A nanobody against a helical patch of a bacterial carrier domain

The site on this bacterial carrier domain-containing protein posed a problem of mixed chemistry. Its helices displayed leucine, methionine, isoleucine and valine next to polar and charged side chains, so a partner covering the oily groups also had to accommodate neighbours that are costly to strip of water.

Target sequence: MSLEKNIAEVFALPESAVVDGLALSDIPAWDSLAHMMLIVRLEETYQIQFSGDEIADLRSVGDIRATLQGHGASV

Starting nanobody (VHH): QLQLVESGGGLVQAGGSMRLSCAASGSVSGYIMGWHRQAPGKQRELVAAIAAGLTSYDDSVKGRFTISRDNTKNTVYLQMNSLKVEDTAVYYCARLDAYYPGSAAYWGQGTQVTVSS

Predicted complex (target, then binder):
Amino acid sequence: MSLEKNIAEVFALPESAVVDGLALSDIPAWDSLAHMMLIVRLEETYQIQFSGDEIADLRSVGDIRATLQGHGASV
Amino acid sequence: QLQLVESGGGLVQAGGSMRLSCAASGSVSGYIMGWHRQAPGKQRELVAAIAAGLTSYDDSVKGRFTISRDNTKNTVYLQMNSLKVEDTAVYYCARLDAYYPGSAAYWGQGTQVTVSS
Repeated sequence: MSLEKNIAEVFALPESAVVDGLALSDIPAWDSLAHMMLIVRLEETYQIQFSGDEIADLRSVGDIRATLQGHGASV
Repeated sequence: QLQLVESGGGLVQAGGSMRLSCAASGSVSGYIMGWHRQAPGKQRELVAAIAAGLTSYDDSVKGRFTISRDNTKNTVYLQMNSLKVEDTAVYYCARLDAYYPGSAAYWGQGTQVTVSS
């Protein structure tokens, strides 16, 4: 499942709305539980573990993509 | 088959503290674990969740309740401080699924917490 599809499903968005410039704070369905669900989905999908500092610094879809790329994911 | 067993409930005075435990028959690491509660006549509601170094709390319990886990003991805890009568409920431990939100894959049988004024 693509990064965009994972994000779209967690936040109830059209997949086309999931672009790197999208700030997480601008997503109507965003809350701490949805954020937790996204992190767990991504760790399972890409078989990685985010650090606490990485999680704290995620502010946008672009941040998520860059962090996954830093772990070696093809996103 | 994952089994979850809650303990630690009972009667406590308002303003008091209580710690709930949830012993799992298997690993809790890598999963979303949560505490839910159901007050008489109300729907079961998520109170707290823990996963991936993150925690999440319902607004009604923020600052008063703390969820934690010990992965070596396969145990999840709920520390409840500054208890209010409104916290009276049956508390359930659950393992949530990140791909099927709103549905717990496994539930405990529940432990009663009664807060008296």

Residues are numbered sequentially along each chain, not by an antibody scheme. All complexes were predicted, and effects on binding were judged from their computed interfaces rather than measured. Each round made swaps in the template, the best design so far, and these were carried forward only if the variant ranked higher.

Round 1, I32N+A51S+A98G+Y99L, came out far behind in the prediction. In the template, Ile32 of CDR1 lay against the target's Met37 and Val40, and Ala51 of CDR2 against its Met36. In CDR3, Ala98 touched target Val40, while Tyr99 rested on target Arg41 and hydrogen-bonded to Thr45. The variant could not be placed reliably, perhaps because it offered less nonpolar surface.

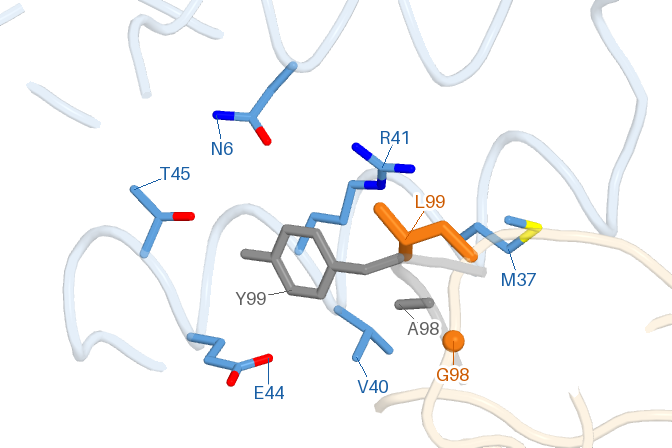
Y99L and A98G on the template's pose near target Val40, Arg41 and Thr45, with old side chains gray, new ones orange and target residues blue. Each close-up shows one of several predicted models, with close polar atoms joined by dashes; only those that persist from model to model count as bonds in the text.

In round 2, G30Y+A52V+T55L+S56F ranked lower. Binder Ser56 had hydrogen-bonded to the target's Ser32 and Leu33 backbone, while the other three positions only grazed the surface. All four residues grew, so crowding was possible, but no dependable pose emerged to show it.

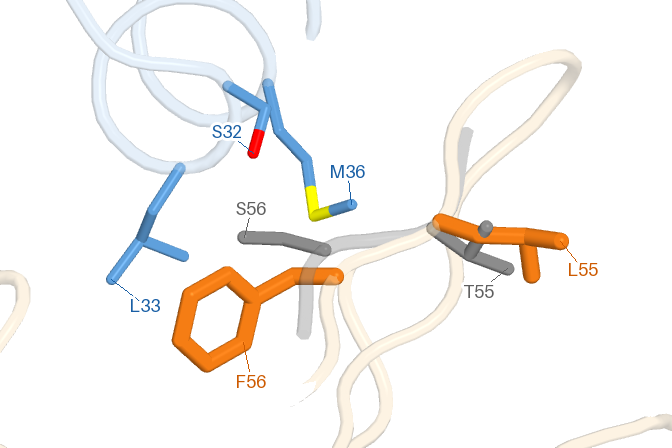
S56F and T55L beside target Ser32, Leu33 and Met36.

Round 3 brought I32S+A51L+L54H+P101V, which fell far behind. Binder Leu54 had lain against the target's Met36, Ile39 and Ile55, and binder Pro101 against its Met37. The variant's placement was uncertain. Making binder positions 32 and 54 more polar may have suited these oily partners poorly.

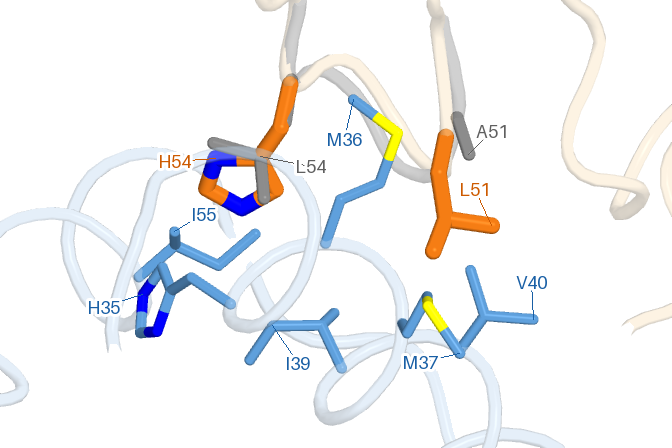
L54H and A51L on the template's pose, facing target Met36, Ile39 and Ile55.

The single swap of round 4, S56W, ranked higher and gave a new template. The serine's hydrogen bonds were exchanged for an indole ring lying against target Leu33. Elsewhere, the binder's Ile32, Ala52 and Leu54 gained contacts with the target's Met36, Ile39 and His35, respectively, while binder Ala49 left target Met36 and binder Leu54 left target Ile55. Covering the leucine, together with this resettling, was apparently worth more than polar bonds for which water can compete.

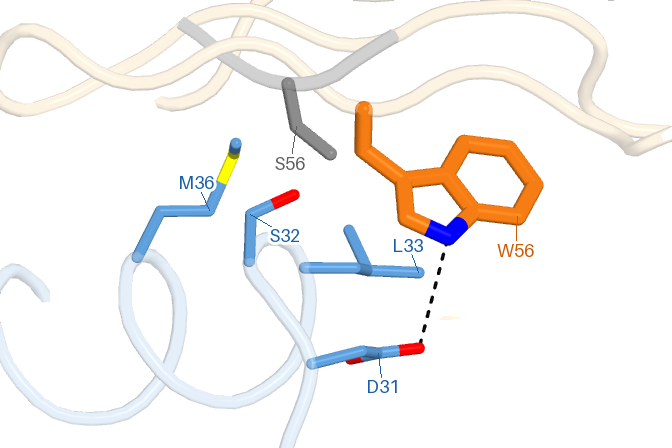
S56W beside target Asp31, Ser32, Leu33 and Met36.

In round 5, V28I+W56G+A98K+P101R ranked far lower. The swaps stripped the ring from target Leu33 and put positive charges where the binder had touched target Val40 and Met37, near Arg41. Either change could have hurt, but the model offered no trustworthy complex to inspect.

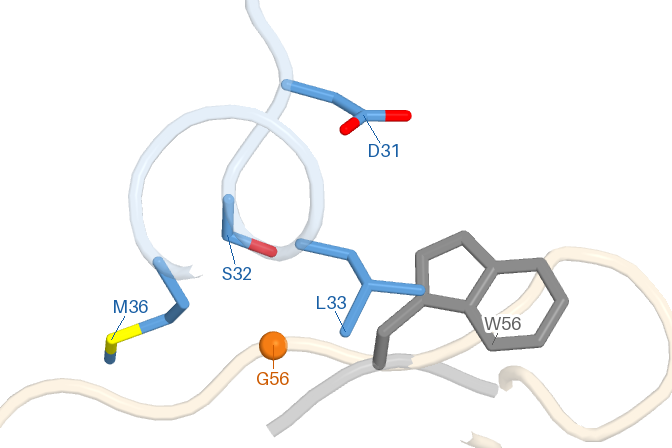
W56G near target Ser32, Leu33 and Met36.

Round 6, S29G+A98E+Y100D+P101I, came out ahead, and all four swaps entered the template. Binder Ile101 reached both Leu33 and Met37 of the target, where proline had met only Met37. Binder Glu98 kept the alanine's contact with target Val40, lay along Arg41 and hydrogen-bonded to it through the backbone, although it also sat near the like charge of target Glu44. Binder positions 29 and 100 made no lasting contact. The longer side chains at 98 and 101 were thus plausible contributors, but neither was tested alone.

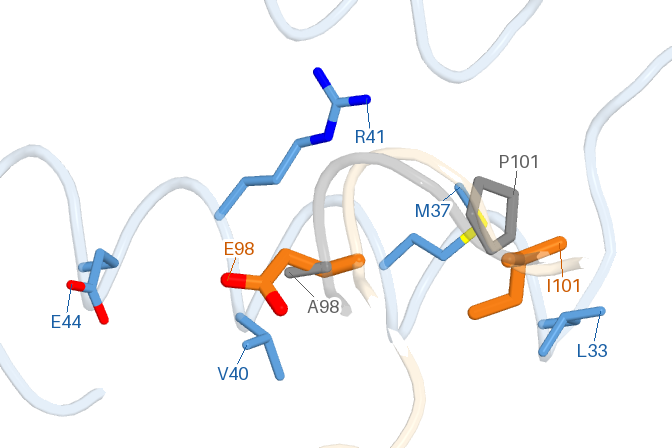
A98E and P101I with target Leu33, Met37, Val40, Arg41 and Glu44.

With Y99D in round 7, the design dropped far behind. The aspartate formed a salt bridge with target Arg41, on which the tyrosine had rested. Binder Glu98 lost its packing against that arginine, although binder Leu54 regained target Ile55. An ion pair must pay for shedding water, and this one apparently could not replace a broad aromatic face.

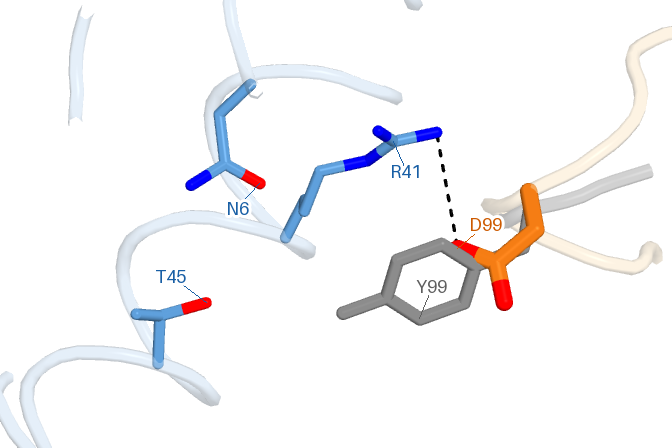
Y99D beside target Asn6, Arg41 and Thr45.

In round 8, M33F+L54I+G102H+A105I ranked higher and became the template. Binder Ile54 kept the leucine's contacts with target His35 and Met36 and added target Ser32. The other three positions had no persistent contact before or after. The differently branched side chain may have fitted better, though indirect effects of the other swaps on loop shape were also possible.

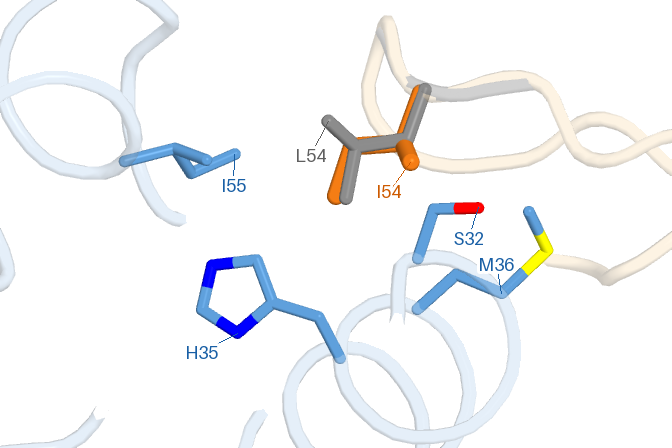
L54I among target Ser32, His35, Met36 and Ile55.

Round 9 tried Y99R, and it ranked far lower. The new arginine only brushed target Met37 and Arg41, and binder Glu98 again stopped packing against Arg41. Charge repulsion may have contributed, but since aspartate had also fared badly, loss of the ring was the simpler explanation.

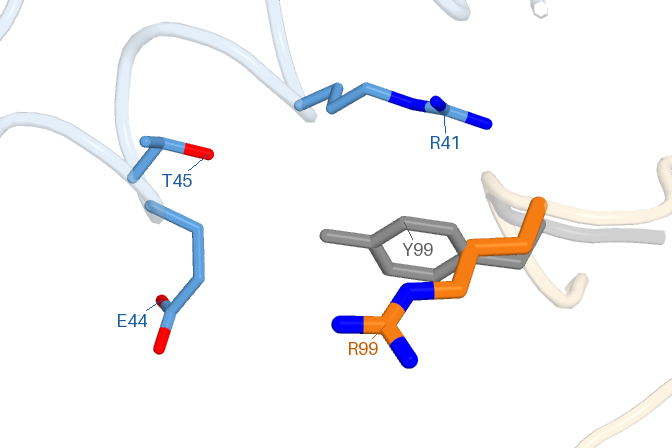
Y99R near target Arg41, Glu44 and Thr45.

W56S+E98P+I101P+I105K came out behind in round 10. Binder Ser56 touched target Ser32 and Leu33, the prolines kept their predecessors' packing partners, and binder position 105 still made no stable contact. Even the like-charge pairing with target Glu44 was gone, so the contacts did not explain the decline. Smaller side chains may have covered the same partners less fully.

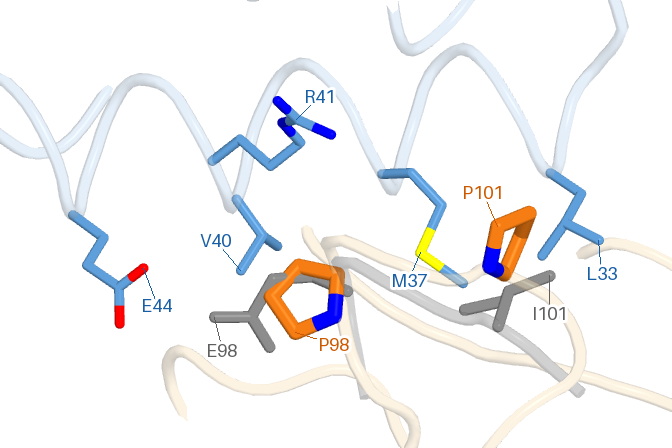
E98P and I101P facing target Leu33, Met37, Val40 and Arg41.

Round 11 repeated Y99D on the newer template, and it again ranked far lower. As before, the salt bridge to target Arg41 came at the expense of packing by binder residues 98 and 99. A new contact between binder Ile54 and target Ile55 did not make up the difference.

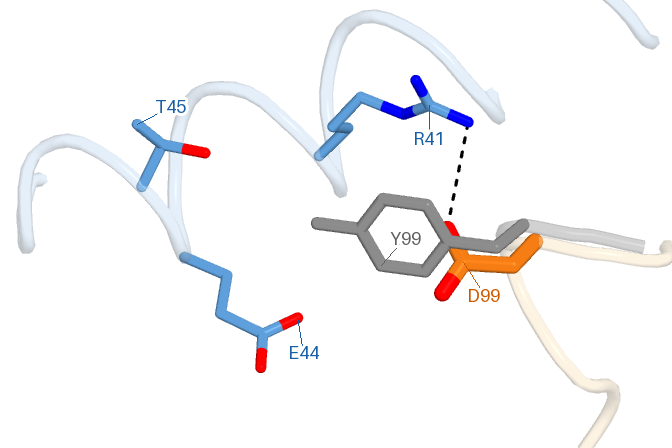
Y99D with target Arg41, Glu44 and Thr45.

In round 12, I54R finished far behind in the prediction. The arginine left the target's Ser32 and His35, lay across its Met36 and Val40, formed a salt bridge with its Glu43 and hydrogen-bonded to its Phe50 backbone. The nanobody shifted, bringing its Ala51 to target Val40 and its Trp56 to target Ser32. However, binder Ile32 lost target Met36 and Val40, and binder Ala49, which had returned to Met36, lost it again. The new polar bonds seemed a poor exchange for the disturbed nonpolar fit.

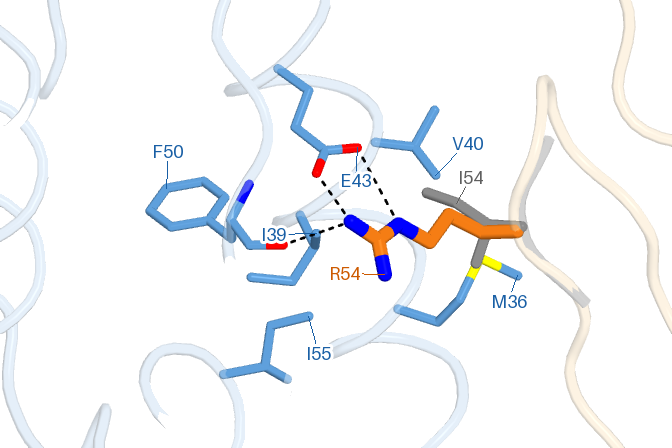
I54R, with the template overlaid on the variant's pose, near target Met36, Val40, Glu43 and Phe50.

Round 13, A51G+W56G+E98K+I101G, ranked far lower. The glycines removed side chains that had covered target Met36, Leu33 and Met37, and the lysine reversed a charge beside target Arg41. No convincing pose was found, plausibly reflecting lost packing and floppier loops.

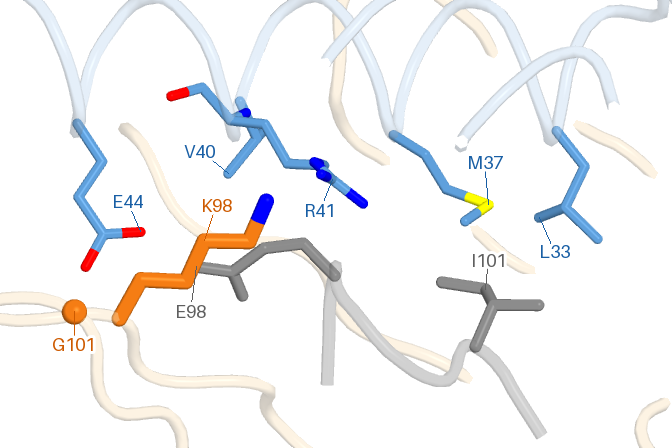
E98K and I101G on the template's pose, beside target Leu33, Met37 and Arg41.

A49E+I50Y+E98Y+Y99R left the design far behind in round 14. A charge replaced binder Ala49 at target Met36, a ring replaced the marginally contacting binder Ile50, and both binder residues resting on target Arg41 changed. The pose was unresolved, though Y99R alone had already caused a large drop.

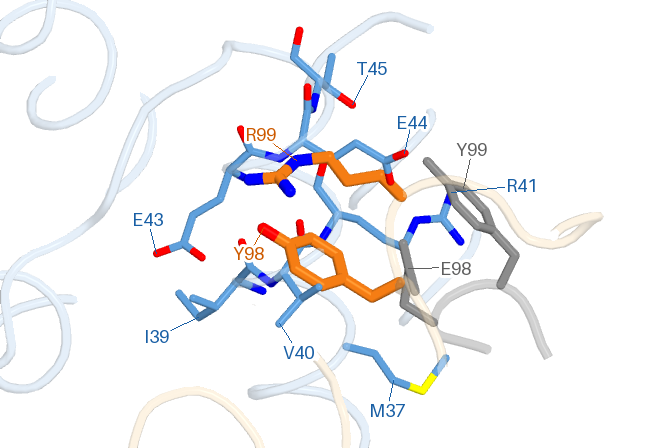
E98Y and Y99R on the template's pose, near target Val40, Arg41 and Glu44.

In round 15, G30Y+I32L+A49D+E98D ranked far lower. The swaps reshaped binder residue 32, which had spanned target Met36, Met37 and Val40, added bulk near Val40 and shortened the side chain along target Arg41. As in round 14, an acid facing target Met36 may have been costly, but without a reliable pose the cause stayed open.

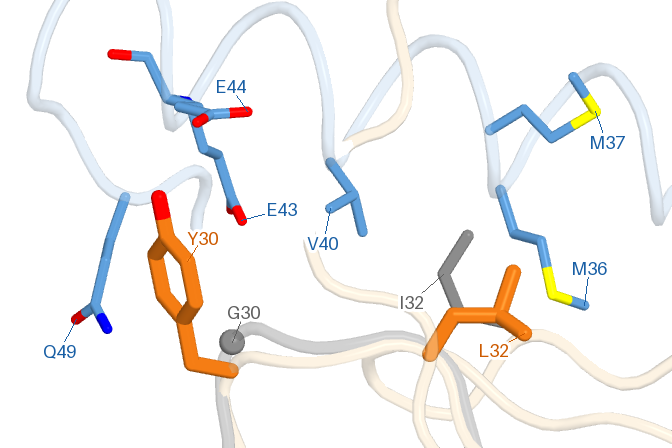
I32L and G30Y on the template's pose, with target Met36, Met37 and Val40.

Round 16, I32R+E98R+Y99S+I101F, came out far behind. Arginines replaced residues that had touched target Val40, the ring on target Arg41 disappeared, and a larger group took over from the isoleucine at target Leu33 and Met37. The prediction settled on no clear arrangement, and these effects could not be separated.

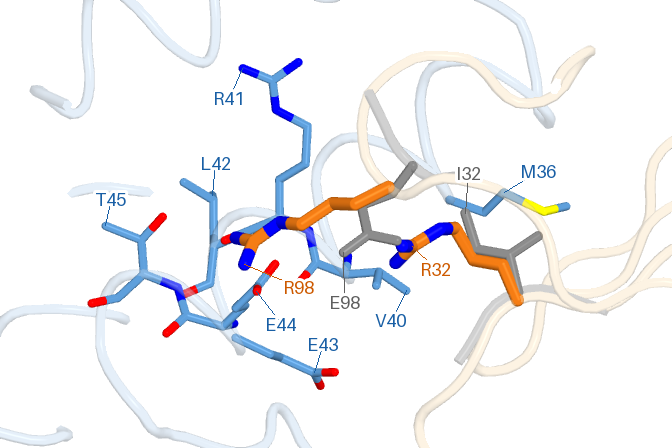
E98R and I32R on the template's pose, near target Met36, Val40 and Arg41.

The best design was therefore the template from round 8, carrying S29G+M33F+L54I+S56W+A98E+Y100D+P101I+G102H+A105I. It ranked far higher than the starting nanobody, and its interface was predicted with confidence.

Final sequence: QLQLVESGGGLVQAGGSMRLSCAASGSVGGYIFGWHRQAPGKQRELVAAIAAGITWYDDSVKGRFTISRDNTKNTVYLQMNSLKVEDTAVYYCARLDEYDIHSAIYWGQGTQVTVSS

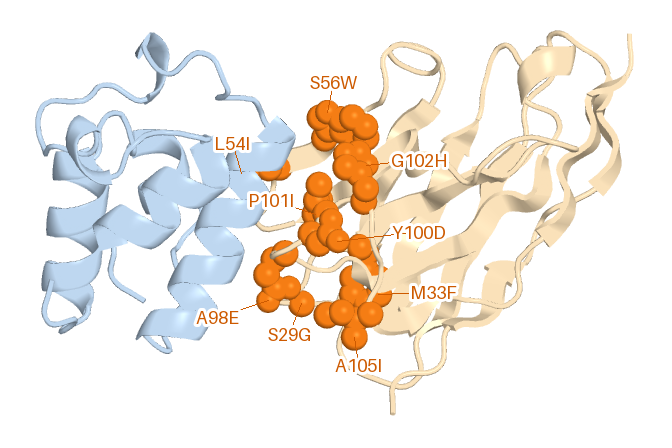
The whole final complex, with the target pale blue, the binder pale orange and side chains that differ from the start as orange spheres.

The predictions favored a binder that covered the target's Leu33, Met36, Met37, Ile39 and Val40 with nonpolar side chains. Binder Trp56, the only improvement isolated by a single swap, shared target Leu33 with binder Ile101, which also reached Met37. The binder's branched Ile32 and Ile54 and small Ala49 and Ala51 surrounded target Met36, its Ala52 met target Ile39, and its Thr55 made a backbone hydrogen bond with target Ser32. At target Arg41, the preferred design offered the ring of Tyr99 and the long side chain of Glu98, tolerated despite nearby target Glu44.

The clearest things to avoid were arginine at binder position 54 and either charge at 99, even when a salt bridge formed. Less certainly, because the swaps came in groups, the predictions also disfavored glycine at packing positions, positive charge at 98 and polar or charged residues at 32 and 49. Overall, they favored close aliphatic and aromatic packing over added ion pairs.